Nanobody variants against the bacterial toxin YoeB

YoeB sequence: MKIAFTELSWHDYLWFQQNDKKLLKRINLLIKAIARDPFDGIGKPEPLKANLSGYWSRRINSEHRLVYTIADRDLLIISCRFHYQR

Starting nanobody, numbered sequentially rather than by an antibody scheme: EVQLVESGGGVVQPGGSLRLSCAASGFTLSSYFMYWYRQAAGIERELIAYISPDGRIDYVDSVKGRFTISRDNSENTMYLQMNSLRAEDTGLYYCARPRLIGGFYILPGEEADHWGQGTLVTVSS

Modelled complex:
């Protein structure tokens, strides 16, 4: 399973790597959990609705969520900083 | 064949300056995120700066205001201008690029694409 990022989510990931290594460690733990079981586990996984139907979120902390989907056995991360842009 | 070659390292006194170069071949440098990493003896490699394809730049706090990343697309070369150097800046400096598959960025720990062999910076009085 590949762990894939869009350009936007890659900017988010690098931002945590440089500015908040504790939260990066949390993000990496969530990614590992998703790879084992995409729909259950830590971070209160929940499906998203409306314009994000087909995507899921897990909680990084009170401020940030990890938004992802599974496509062709690969994990696609579309956001890891704040909620998805409105 | 994709290659990255770092140069410009050397011995410098505290407060001095160095300019590192990362010459790229086998790909267009401006089409990729490009990274500078450093590694001090006995410590894990640290991401200190990056530049994105659209020109967004960020630095780790310990080098902000002292280091400047840039690129010259006509030379297919990235640079790191290092000013006000300190003893703690001593280390081996690498450039790197990520792997893209189908327009997506792949987590570096699994499929990191290419690294140079590094250029040594020594800050010593």

All structures and binding outcomes here come from computation, and none has been measured.

1. What does F104→P do in the nanobody's CDR3? The starting design, our first reference, has no reliable pose on YoeB, so the contacts of F104 are unknown. The mutation is predicted to diminish binding and is dropped. This candidate cannot be placed reliably either, but proline may hurt by removing an aromatic ring and constraining the backbone.

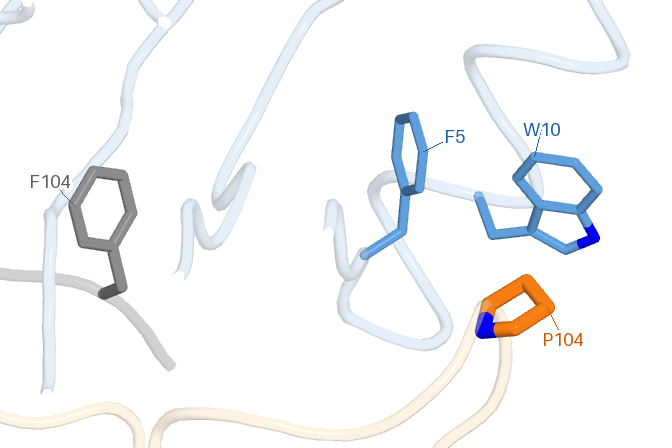
F104→P near target F5 and W10, with the old binder laid onto the new pose (old side chain gray, new one orange, target residues blue). Each close-up shows one of several predicted models, with close polar atoms joined by dashes; the text goes by what most predictions agree on, which may be fewer bonds.

2. How does E111→N fare, at another CDR3 position whose contacts are unknown? It is predicted to boost binding, and this candidate becomes the reference. N111 rests against target W10 and hydrogen-bonds to target Q17. A short, neutral amide probably suits this partly aromatic spot better than a carboxylate, which is costly to take out of water.

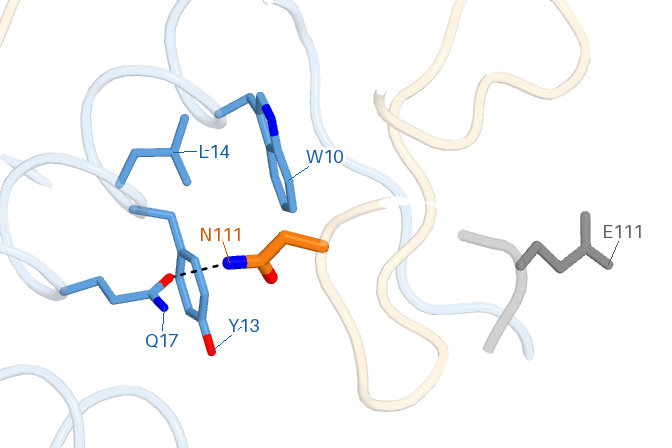
E111→N with target W10, Y13, L14 and Q17, the old binder overlaid on the new pose.

3. In CDR2, D54 lies close to the like charge of target E7, so what follows from D54→S? Predicted binding is essentially unchanged, and the reference stays. Serine hydrogen-bonds to E7 through both backbone and side chain, and binder P98 gains contact with target W10. These attractive contacts do not explain why the candidate only draws level.

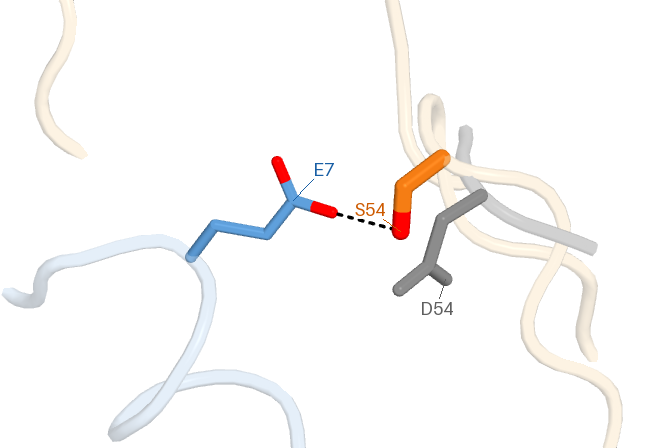
D54→S beside target E7.

4. What about Y105→F, where the CDR3 tyrosine pairs its backbone with that of target F5 and packs against F5, T6, E7 and W10? This is predicted to diminish binding sharply and is not kept. No dependable pose remains. Only a hydroxyl is removed, and it has no evident target partner, so the contacts leave the loss unexplained.

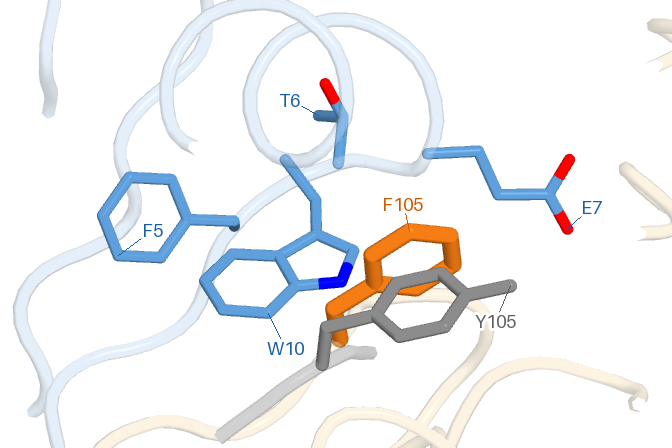
Y105→F with target F5, T6, E7 and W10.

5. Binder F104 lies against target A4, T6 and L76, while N111 meets target W10 and Q17. What comes of F104→I + N111→G? The pair is predicted to diminish binding greatly, leaving the reference in place and the candidate's pose uncertain. Lost aromatic packing, a lost amide hydrogen bond or a floppier loop could each contribute, and their effects cannot be separated.

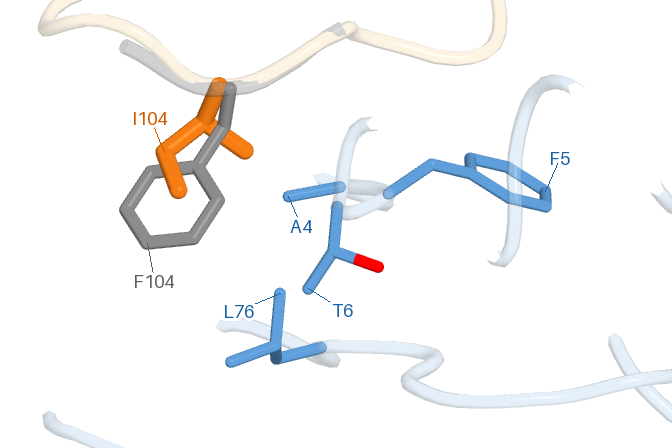
F104→I with target A4, F5, T6 and L76.

6. CDR3 residue L107 makes a backbone-to-backbone hydrogen bond with target I3 and nestles among I3, F5, W10 and Y13. How does L107→I compare? The swap is predicted to diminish binding steeply, so leucine stays. The candidate has no convincing pose. Isoleucine is just as hydrophobic but branches nearer the backbone, which may spoil a close fit.

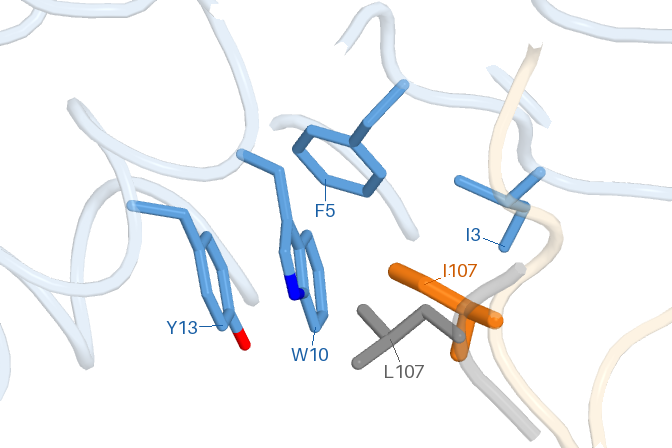
L107→I among target I3, F5, W10 and Y13.

7. What happens with I101→P, at a CDR3 residue that only grazes target K2? Proline is predicted to diminish binding severely and is set aside. With the pose now uncertain, so slight a contact hardly explains the result. More likely, the proline ring disturbs the loop shape that presents the residues after it.

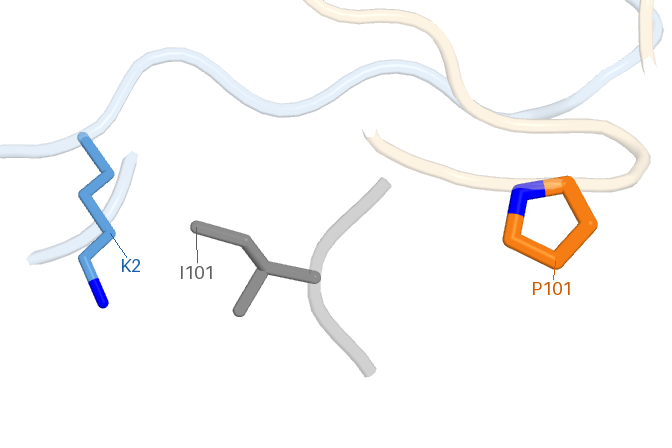
I101→P near target K2, the variant laid onto the earlier design's pose.

8. Y50 in CDR2 hydrogen-bonds to target H11 and touches H11, L14 and Q18, while binder L107 sits among target I3, F5, W10 and Y13. Where does Y50→W + L107→I lead? Together they are predicted to diminish binding heavily, and neither is kept. No trustworthy pose emerges. Since L107→I alone does similar damage, this says little about tryptophan at position 50.

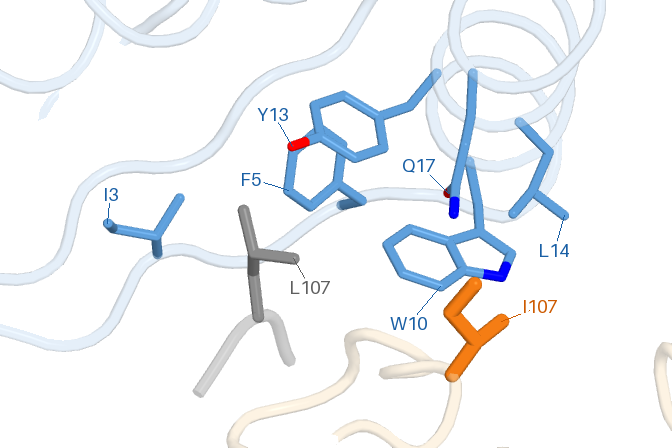
L107→I with target I3, F5, W10, Y13, L14 and Q17, the variant overlaid on the earlier pose.

9. What does Y105→K do, given that the binder's tyrosine lies along target F5, T6, E7 and W10? It is predicted to diminish binding strongly, and the reference holds. The candidate cannot be positioned with confidence. Lysine could in principle pair with E7, but its flexible, charged chain is probably a poor substitute for a flat ring beside W10.

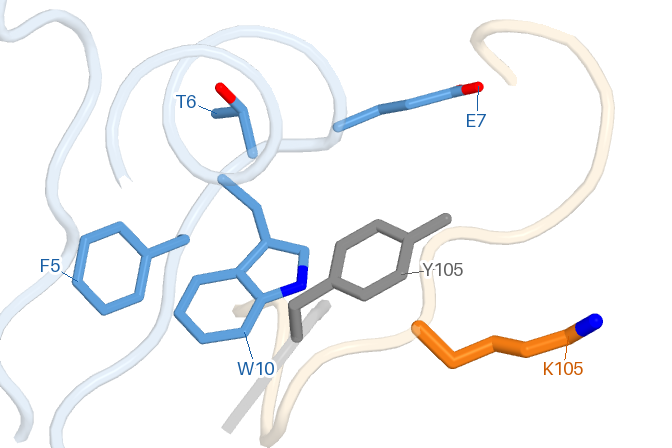
Y105→K with target F5, T6, E7 and W10.

10. L100 in CDR3 has no lasting contact with YoeB, so how does L100→K turn out? The mutation is predicted to boost binding and joins N111 in the reference. K100 has no steady partner either. Elsewhere, the backbone of framework L47 gains a hydrogen bond to target Q18, and binder Y105 stops packing against target F5 and T6. The effect seems indirect, perhaps because lysine favors solvent and shifts the loop.

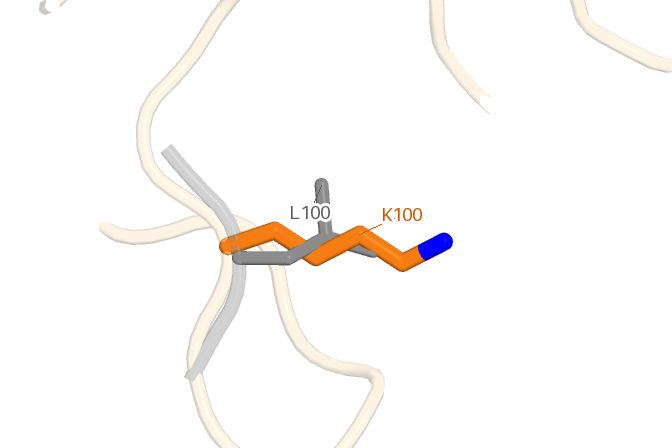
L100→K, with no target residue close enough to be drawn.

11. What is the effect of R56→K, where the CDR2 arginine leans on target H11? Binding is predicted to stay about level, so arginine remains. Lysine touches the same histidine, suggesting that either long, basic side chain can supply this contact.

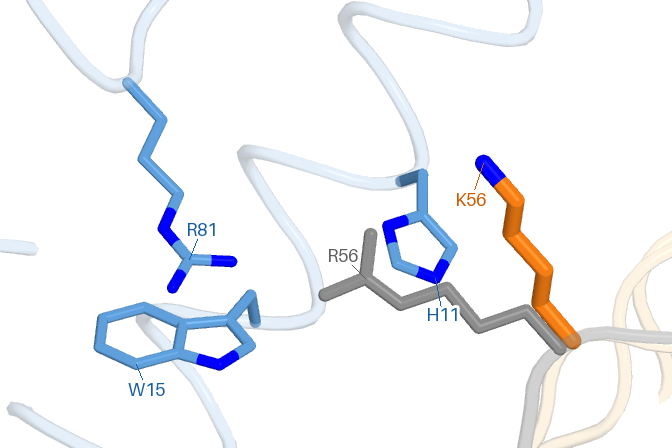
R56→K with target H11, W15 and R81.

12. Binder F104 now covers target A4, F5, T6 and L76, and Y105 touches target E7 and W10 while keeping its backbone bond to F5. How does F104→W + Y105→K perform? This candidate is predicted to diminish binding markedly and is discarded. Its pose is unresolved. Y105→K, harmful in the previous reference, may be enough to explain this, so the larger ring at 104 cannot be judged.

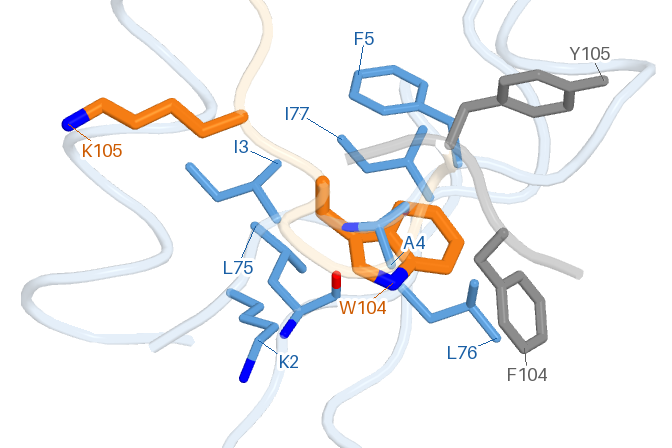
F104→W + Y105→K with target K2, I3, A4, F5 and L75 to I77, the variant laid onto the earlier pose.

13. With K100 present and binder Y105 packing against target E7 and W10, what does Y105→F do? This time predicted binding barely moves, and the reference keeps tyrosine. F105 preserves both contacts and the backbone bond to target F5. The hydroxyl looks dispensable here, unlike in candidate 4, possibly because K100 changes how the loop sits. A mutation's effect can depend on the sequence around it.

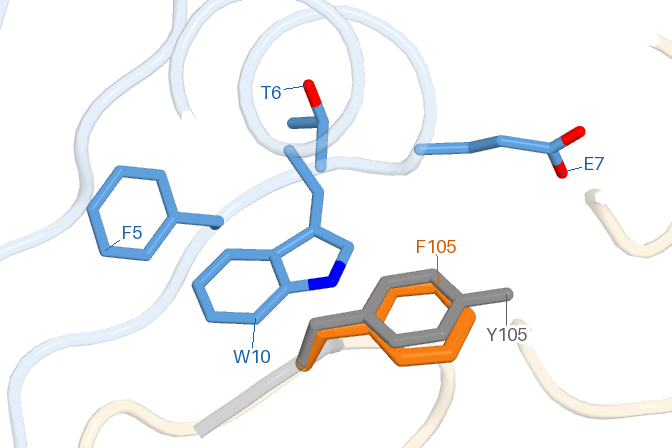
Y105→F beside target F5, T6, E7 and W10.

14. F33 in CDR1 presses against the target helix at E7, W10, H11 and L14. What results from F33→Y? The added hydroxyl is predicted to diminish binding drastically, so phenylalanine is retained. There is no reliable pose to inspect, but the site may lack either room or a hydrogen-bond partner for a polar tip.

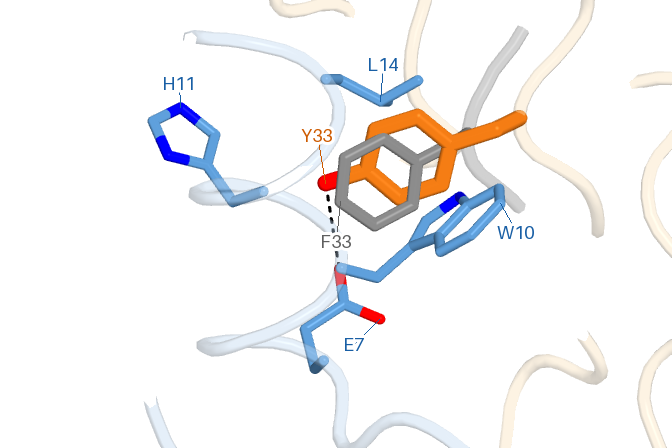
F33→Y with target E7, W10, H11 and L14.

15. And Y35→F, where the CDR1 tyrosine hydrogen-bonds to target W10 and touches target L14? Removing this hydroxyl is predicted to diminish binding by a wide margin, and the reference stands. The pose becomes uncertain. Phenylalanine cannot make the hydroxyl's bond, which plausibly helps to anchor the nanobody on W10.

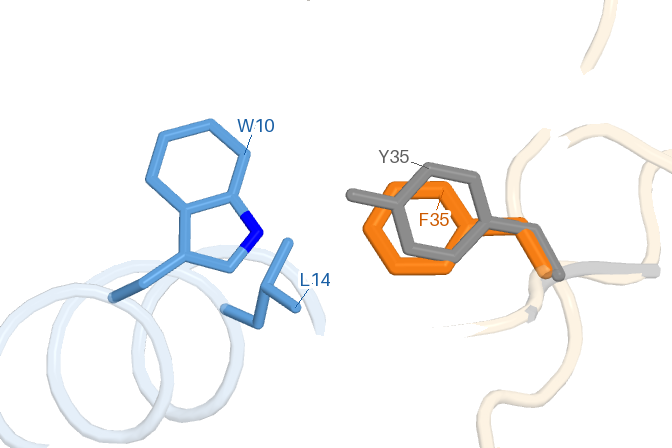
Y35→F near target W10 and L14, the variant overlaid on the earlier pose.

16. Binder D54 still faces the like charge of target E7, and P108 in CDR3 has no consistent target contact. What does D54→S + P108→D bring? The combination is predicted to boost binding greatly and becomes the reference. S54 hydrogen-bonds to E7 through backbone and side chain, binder S52 gains a bond to E7, and binder Y50 gains one to the backbone of target H11. D108 finds no steady partner. Relief of repulsion probably helps, but D54→S alone makes little difference in candidate 3, so the gain may depend on D108 or on the K100 background.

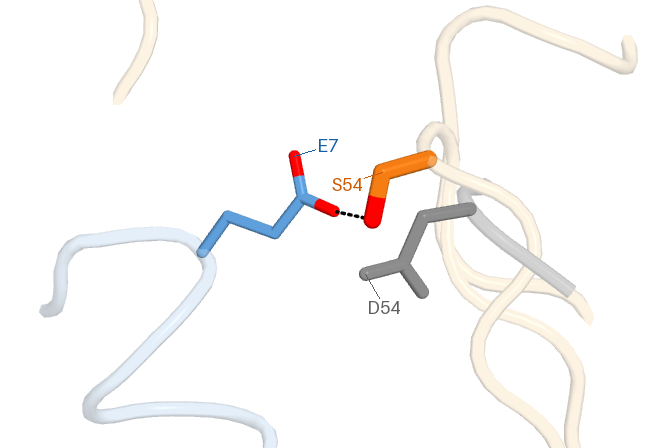
D54→S next to target E7.

The best design overall is candidate 16, which carries D54→S + L100→K + P108→D + E111→N and is predicted to bind far better than the start, in a confidently modelled pose.

Its sequence: EVQLVESGGGVVQPGGSLRLSCAASGFTLSSYFMYWYRQAAGIERELIAYISPSGRIDYVDSVKGRFTISRDNSENTMYLQMNSLRAEDTGLYYCARPRKIGGFYILDGENADHWGQGTLVTVSS

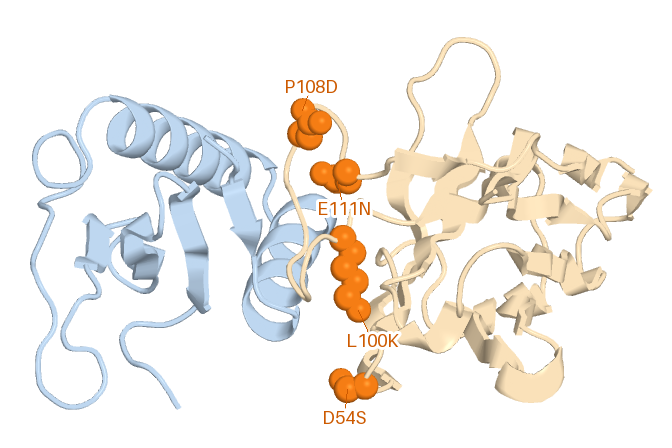
The whole final complex, with YoeB pale blue, the nanobody pale orange and side chains that differ from the start as orange spheres.

The predictions favor a binder that grips both YoeB's N-terminal strand and the helix after it. Along the strand, binder positions 105 and 107 pair their backbones with target F5 and I3. The preferred side chains are leucine at 107 and an aromatic ring at 105, where tyrosine is the safer choice. Beside them, binder F104 covers target A4, F5, T6 and L76, and binder I106 touches A4.

On the helix, the models favor phenylalanine at 33 against target W10 and its neighbors, tyrosine at 35 to hydrogen-bond to W10, and a neutral amide at 111 for target Q17. In the best design, binder Y50 engages target H11, L14 and Q18, and serines at 52 and 54 offer small, uncharged hydrogen-bond donors to target E7. It also carries charged residues at 100 and 108, without steady target contacts, though only K100 is tested alone.

The predictions argue against proline at 101 or 104, lysine at 105, isoleucine at 107 and glutamate at 111. They also warn against assuming that a similar side chain is a safe one: adding a hydroxyl at 33 or removing one at 35 carries a large computed cost.